Mutating a nanobody against a HicA family toxin

The target was a type II toxin-antitoxin system HicA family toxin.

Target sequence: MRTRPATPAEVDSWLTVLQQRGHLHHAQSGPDNTWTVQRERHSRPWTLHHPVLAMDWIEELVREIQQENPETRR

Starting nanobody, numbered sequentially along the chain: QVQLVESGGGLVQPGGSLRLSCVASGFTDDRDYLYLMGWFRQAPGKEREGLSRITSFPSGDTSYSDSVKGRFTISRDNAKNTVYLQMNSLKPEDTAVYYCARALGVRWSPSDVDYWGQGTQVTVSS

In silico complex, binder last:
């Protein structure tokens, strides 16, 4: 399937929403299309490089959220 | 349960325009912010192809396939739970059944879709 790759703006939108909903402890954009993300207060921070890789990471998080509550998977 | 109902298909001459609508109902999930809505199409003898999708965020982030970028525009009206596909400069190659879809996640492929509309036929012919 071919949609255009995610943009930095869309990465920002996803991380903002996920943080606001409590699925991330911290997310912040950095230079050169990087993002620092931290799942839990005591987790190691990750640096995500390039919007495509950042969206891959976000997709994994979203899939985990789906699995945590099986009844709401629909 | 989620229901997606498309409308706006039909017969149009090359170079013409159509606007598809997809009305969504039955949403009560507290995770509605995680979904994408948008459009696929399937021409005879071909696989279903993703065309465009929009996020549920207020920012309304959009994405387009190369085959339709610049000619098609996706939009949504949150008050009406409706997603639109404005199709301009239509070509015979755009002839297909067009499907509204919802997916949970960030990717737009048929395997990511959890709800499909019934499809609406678009025919571009001189």
């Amino acid at each position: 399937m071919r949609t255009r790759p995610a943009t930095p703006a869309e990465v920002d939108s996803w991380l903002t929403v996920l943080q606001q909903r409590g699925h991330l402890h911290h997310a912040q954009s950095g230079p050169d299309n990087t993002w620092t993300v931290q799942r839990e207060r005591h987790s190691r921070p990750w640096t995500l490089h390039h919007p495509v890789l950042a969206m891959d990471w976000i997709e994994e998080l979203v899939r985990e959220i789906q699995q945590e509550n099986p009844e709401t998977r629909r | 349960q989620v229901q997606l109902v498309e409308s706006g298909g039909g017969l149009v001459q090359p170079g013409g325009s159509l606007r598809l609508s997809c009305v969504a109902s039955g949403f009560t999930d507290d995770r509605d912010y995680l979904y994408l809505m948008g459009w696929f199409r399937q021409a005879p003898g071909k696989e279903r192809e993703g065309l465009s999708r929009i996020t549920s965020f207020p920012s309304g982030d959009t994405s387009y396939s190369d085959s339709v970028k610049g000619r098609f525009t996706i939009s949504r009206d949150n008050a009406k739970n409706t997603v639109y596909l404005q199709m301009n400069s239509l070509k015979p190659e755009d002839t297909a059944v067009y499907y509204c879809a919802r997916a949970l996640g960030v990717r737009w492929s048929p395997s990511d879709v959890d709800y499909w509309g019934q499809g609406t036929q678009v025919t571009v012919s001189s």

All structures and binding outcomes described here were predicted by computer, not measured.

With Asp61→Tyr + Ser109→Gln in place, the binder was predicted to underperform the starting design, which remained the current lead. Asp61, in CDR2, had rested against target Glu10 and hydrogen-bonded to target Ser13, while Ser109, in CDR3, only grazed target Met1. The variant could not be placed reliably on the target, perhaps because tyrosine was too bulky for the aspartate's space.

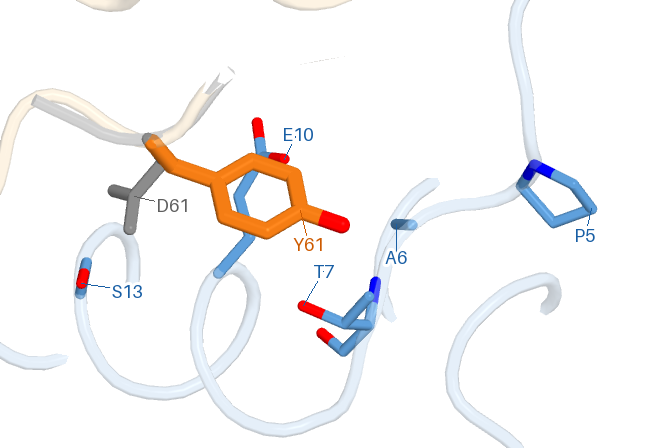
Asp61→Tyr overlaid on the earlier pose near target Glu10 and Ser13, with the old side chain gray, the new one orange and target residues blue. Dashes in these pictures mark polar contacts in a single prediction; the description keeps to bonds found in a majority of the models.

The Phe57→Ile + Ser59→Gly variant was a weaker predicted binder than the current lead. In CDR2, Phe57 had covered target Ser13, Trp14 and Val17, and Ser59 had hydrogen-bonded to that same serine. No dependable pose emerged. Isoleucine may have covered this helical surface less well than a flat ring.

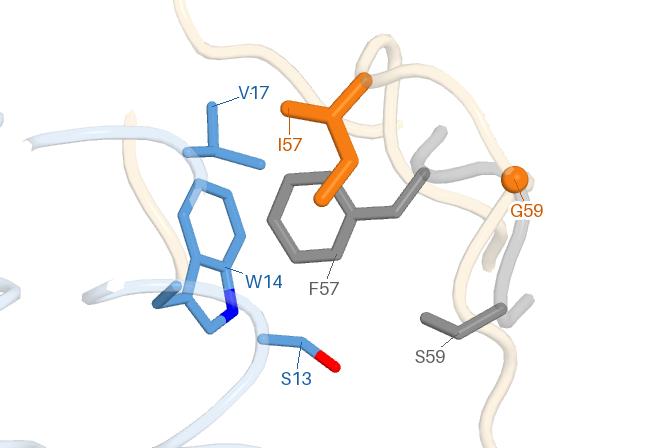
Phe57→Ile + Ser59→Gly beside target Ser13, Trp14 and Val17.

For Pro58→Tyr + Ser59→Ile + Ser109→Gln, predicted affinity improved greatly, and this variant became the current lead. The local contacts did not explain the gain: neither Tyr58 nor Ile59 touched the target consistently, the hydrogen bond from Ser59 was gone, and Gln109 still only brushed target Met1. Elsewhere, binder Tyr33 gained contact with target His23, and binder Leu104 with target Val62 and Arg63. Together, the mutations may have helped the loops settle differently.

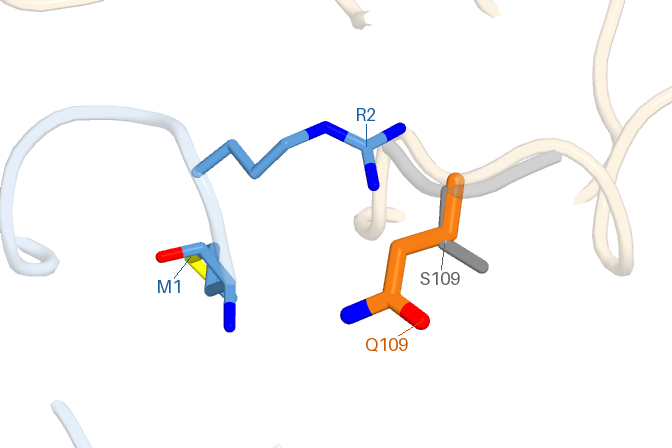
Ser109→Gln near target Met1 and Arg2.

Going by the prediction, Arg31→Thr + Tyr33→Glu left the binder holding the target far less tightly than the current lead. In CDR1, Arg31 had hydrogen-bonded to the backbone of target Ile65, while Tyr33 lay against target Val17, Arg21 and His23 and hydrogen-bonded to the histidine. The variant had no trustworthy pose. Glutamate could in principle pair with target Arg21, but would likely be a poor substitute for the ring's packing.

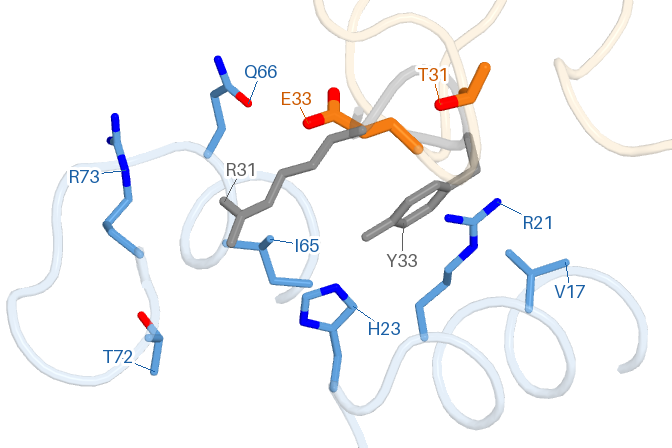
Arg31→Thr + Tyr33→Glu overlaid on the earlier pose, with target Val17, Arg21, His23 and Ile65.

With Tyr33→Glu + Val106→Met in place, the modelled binder fell far short of the current lead. The Tyr33 ring was again lost, along with a CDR3 valine that had nestled against target Trp14, Met55 and Glu59. No convincing complex formed. Because Tyr33→Glu was also in the previous variant, this said little about methionine itself.

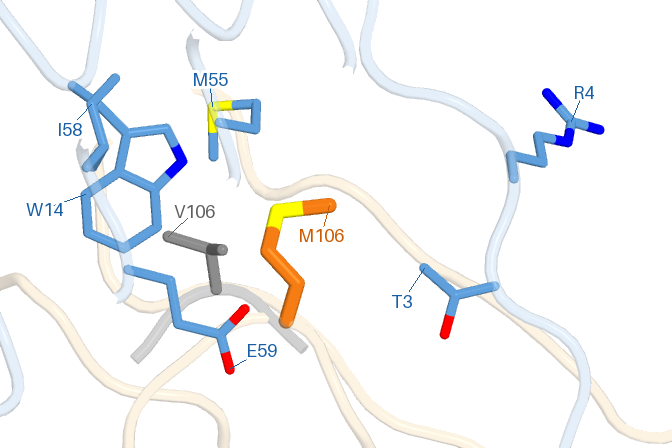
Val106→Met among target Trp14, Met55, Ile58 and Glu59.

The Asp30→Tyr + Tyr35→Ser + Gly105→Phe variant was computed to be a much weaker binder than the current lead. Asp30 had scarcely reached target Arg21, Tyr35 had hydrogen-bonded to target Gln66, and Gly105 had skimmed target Trp14, Glu59 and Val62. The new pose was uncertain, but a ring replacing glycine so near the target could have crowded the interface.

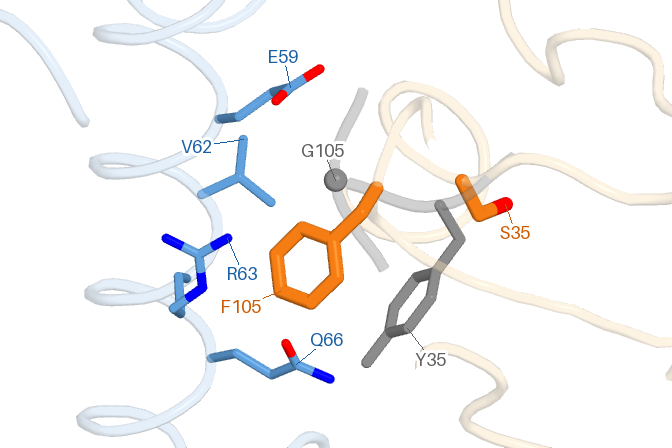
Gly105→Phe + Tyr35→Ser beside target Glu59, Val62, Arg63 and Gln66.

For Leu36→Tyr + Thr55→Ser + Asp61→Glu, predicted affinity dropped far below that of the current lead. Thr55 had leaned on target Trp14, which Leu36 touched lightly, and Asp61 had sat near the like-charged target Glu10. The variant found no reliable position. Glutamate kept the negative charge, while the other mutations may have spoiled the fit around the tryptophan.

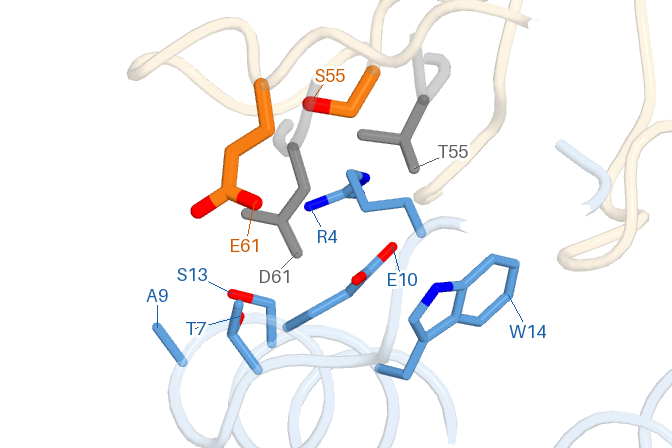
Asp61→Glu + Thr55→Ser near target Glu10, Ser13 and Trp14.

In the model, Asp29→Thr + Phe57→Val + Val106→Ile left the binder attached much less tightly than the current lead. Asp29 had made no lasting contact, whereas Phe57 and Val106 both met target Trp14. With no firm pose to inspect, the loss of aromatic surface at 57 was a plausible cause, though not an isolated one.

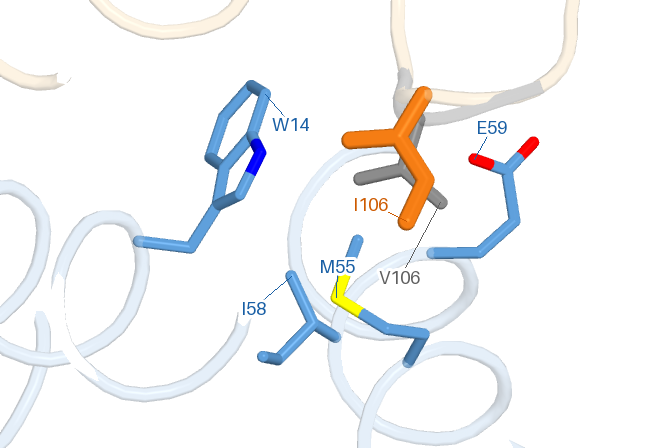
Val106→Ile overlaid on the earlier pose, with target Trp14, Met55, Ile58 and Glu59.

With Asp61→Val + Arg107→Ser in place, the binder was expected to underperform the current lead. Val61 packed against target Glu10 without the charge repulsion, and binder Leu36 gained packing with target Trp14. In CDR3, however, Arg107 had formed salt bridges with target Asp56 and Glu59, and serine offered only a backbone hydrogen bond to the latter. Losing those charge pairs apparently outweighed the gains.

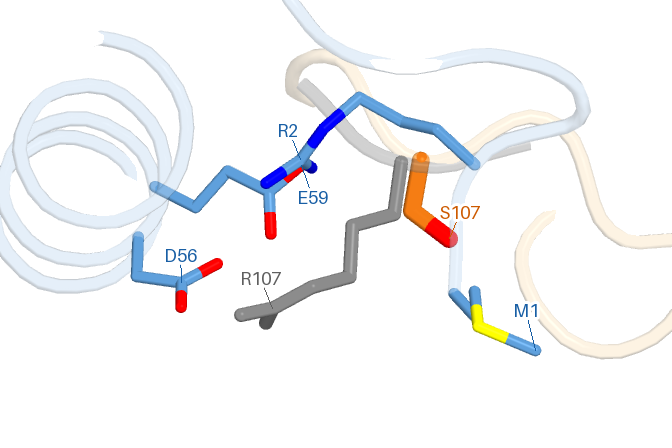
Arg107→Ser with target Met1, Arg2, Asp56 and Glu59.

The Phe57→Trp + Val106→Thr variant was a far stronger predicted binder and became the current lead. Trp57 kept the packing against target Ser13, Trp14 and Val17 and added a hydrogen bond to the serine. Thr106 stayed against target Trp14 and Met55, retained a backbone hydrogen bond to target Glu59, and bonded to that glutamate through its side chain too. Each mutation thus added a hydrogen-bond donor while preserving a useful shape, a likely reason for the gain, although their shares could not be separated.

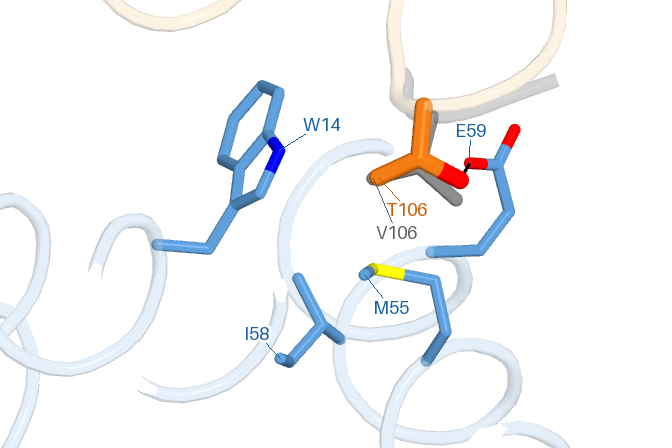
Val106→Thr among target Trp14, Met55, Ile58 and Glu59.

For Tyr58→Val + Arg107→Ser, computed affinity diminished sharply versus the current lead. In that lead, Tyr58 had come to rest on target Ser13, and Arg107 still paired with target Asp56 and Glu59 despite the nearby positive charge of target Arg63. The variant could not be positioned with confidence, consistent with those salt bridges mattering.

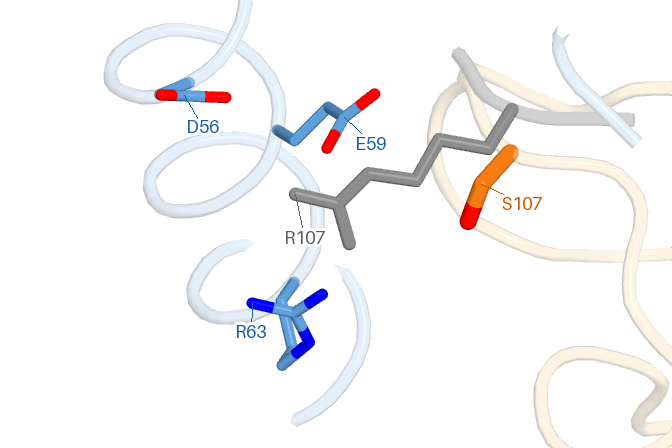
Arg107→Ser beside target Asp56, Glu59 and Arg63.

By prediction, Arg31→Ser + Trp57→Pro + Arg107→Ser left the binder gripping far more loosely than the current lead. The mutations removed side chains that had engaged the target's Ile65 and Gln66 backbone, its Ser13 patch and its acidic pair, respectively. No credible pose remained, and with every CDR altered, no single loss could be blamed.

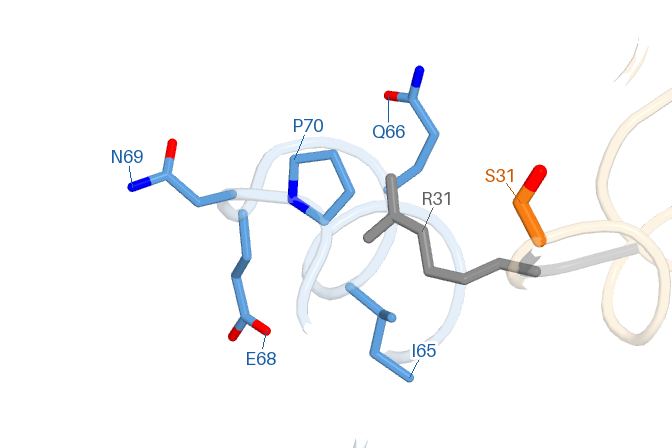
Arg31→Ser overlaid on the earlier pose near target Ile65, Gln66 and Asn69.

With Leu34→Ile + Arg53→Asn + Tyr58→Arg in place, the binder was predicted to trail the current lead by a wide margin. Leu34 had lain against target Val62, Ile65 and Gln66, Arg53 had formed a salt bridge with target Glu10, and Tyr58 had met target Ser13. The new arrangement was unclear, but neutral asparagine could not keep the salt bridge, which may have contributed.

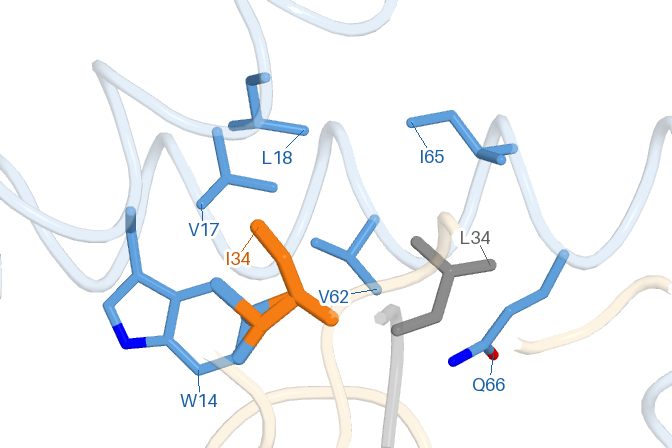
Leu34→Ile among target Leu18, Val62, Ile65 and Gln66.

The Tyr33→Phe + Trp57→Ala + Tyr58→Ser variant was modelled as a much weaker binder than the current lead. Phenylalanine lacked the hydroxyl for bonding to target His23, and the CDR2 mutations stripped away the rings beside target Ser13. No well-defined pose resulted, possibly because so much packing surface had gone.

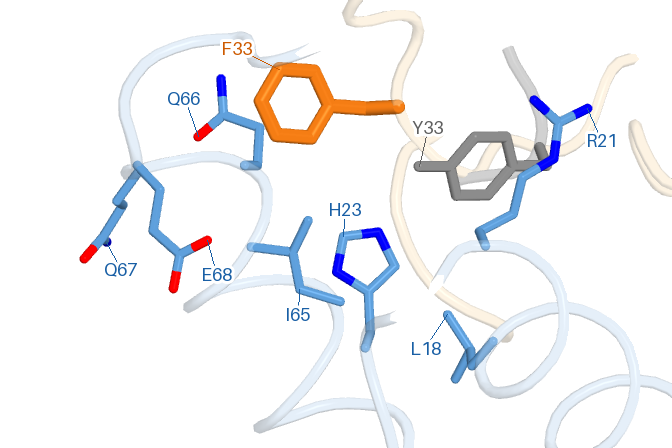
Tyr33→Phe overlaid on the earlier pose near target Leu18, Arg21 and His23.

For Leu104→Asp + Gly105→Asn + Asp112→Arg, expected affinity fell steeply from the current lead. In CDR3, Leu104 had pressed against target Val62 and Gln66, while Gly105 and Asp112 made only glancing contact. Placement was unreliable. Putting a charge against the valine may have been costly, as may bringing an arginine near target Arg63.

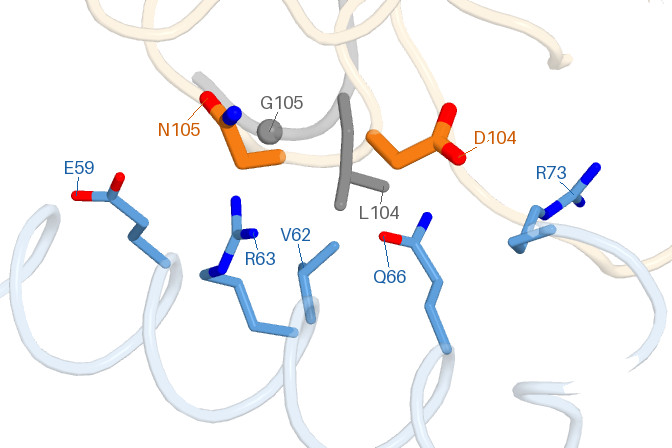
Leu104→Asp + Gly105→Asn beside target Glu59, Val62, Arg63 and Gln66.

As computed, Leu34→Ile + Tyr35→Leu left the binder bound far less tightly than the current lead. Tyr35 had only grazed target Gln66, whereas Leu34 fitted against target Val62, Ile65 and Gln66. The variant gave no dependable pose. Isoleucine branches closer to the backbone and may have fitted poorly, though losing the tyrosine could also have reshaped CDR1.

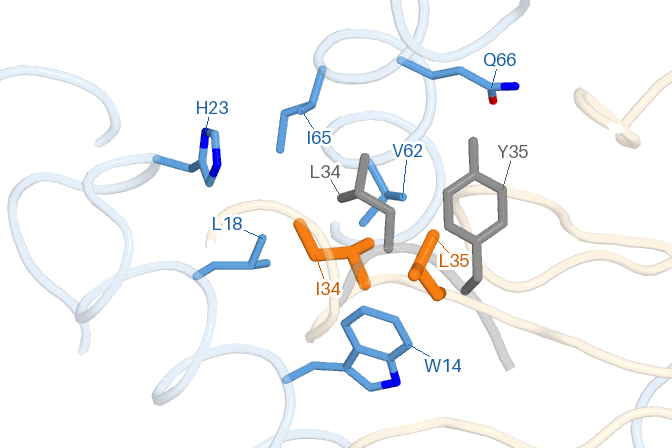
Leu34→Ile + Tyr35→Leu near target Val62, Ile65 and Gln66.

With Trp57→Pro + Tyr58→Asp + Arg107→Ser in place, the binder was predicted to fare far worse than the current lead. The pose shifted, Pro57 lost the tryptophan's steady contacts, and Ser107 merely brushed target Glu59 and Arg63. Binder Asp58 and Asp61 gained salt bridges to target Arg21 and Arg4, respectively, and binder Ile59 met target Trp14, but binder Arg53 approached the like-charged target Arg2. The new contacts apparently could not make up for the old.

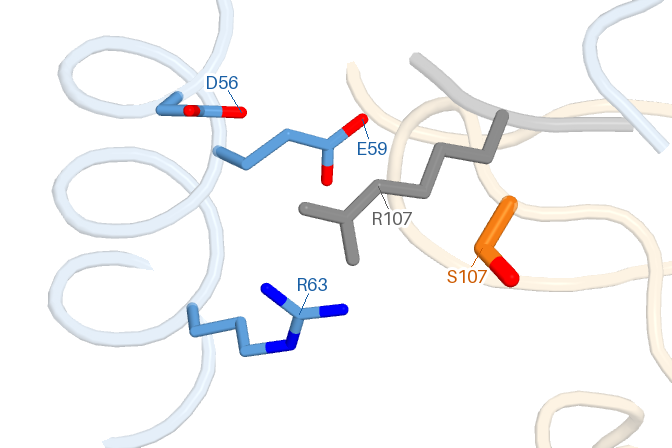
Arg107→Ser with target Asp56, Glu59 and Arg63.

The Tyr35→His + Tyr58→Asn + Leu104→Asn variant was a far weaker predicted binder than the current lead. His35 and Asn58 made no lasting contact, where the tyrosines had reached target Gln66 and Ser13. Asn104 still met target Gln66 but lost target Val62. Binder Leu34 gained a backbone hydrogen bond to target Gln66, seemingly too little to offset the lost packing.

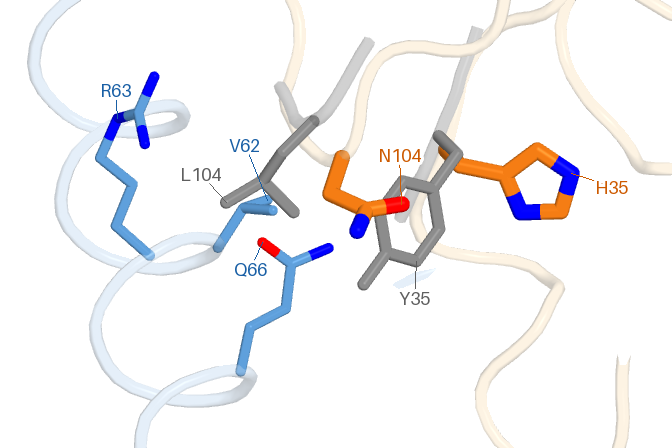
Leu104→Asn + Tyr35→His beside target Val62, Arg63 and Gln66.

The best design overall carried Phe57→Trp + Pro58→Tyr + Ser59→Ile + Val106→Thr + Ser109→Gln. It was predicted to bind far better than the starting nanobody, with moderate confidence in the modelled interface.

Final sequence: QVQLVESGGGLVQPGGSLRLSCVASGFTDDRDYLYLMGWFRQAPGKEREGLSRITSWYIGDTSYSDSVKGRFTISRDNAKNTVYLQMNSLKPEDTAVYYCARALGTRWQPSDVDYWGQGTQVTVSS

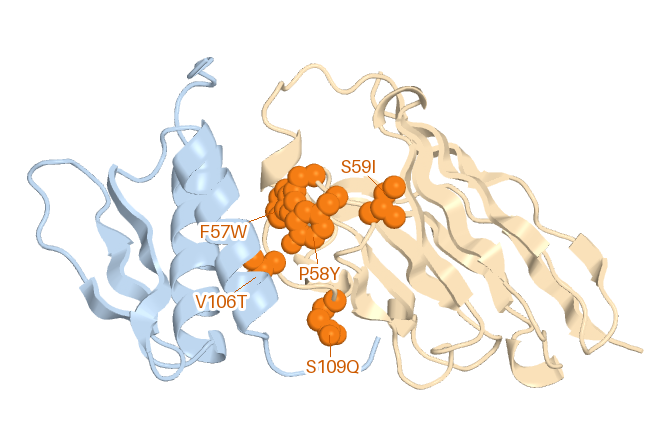
The final complex, with the target pale blue, the binder pale orange and the side chains that differ from the start as orange spheres.

The predictions favored a binder that covered the target's helical surfaces around Trp14 and Val62 and paired with the polar groups beside them. That meant aromatic side chains able to hydrogen-bond, with Trp57 over target Ser13, Trp14 and Val17, and Tyr33 against target Val17, Arg21 and His23. It also meant leucines at binder positions 34 and 104 against target Val62, and a compact Thr106 bonding to target Glu59. Binder Arg107 and Arg53 answered the target's acidic Asp56, Glu59 and Glu10, while binder Arg31 reached the target backbone. Binder Tyr58, Ile59 and Gln109 were favored as a set, for reasons their contacts left unclear.

The predictions disfavored variants that removed the ring at binder position 33, 57 or 58, made 104 polar, enlarged Gly105 or gave up the charge at 107, even when new contacts appeared elsewhere. Because every variant combined mutations, these preferences remained inferences, best supported where they recurred, as with the aromatic at 57 and the arginine at 107.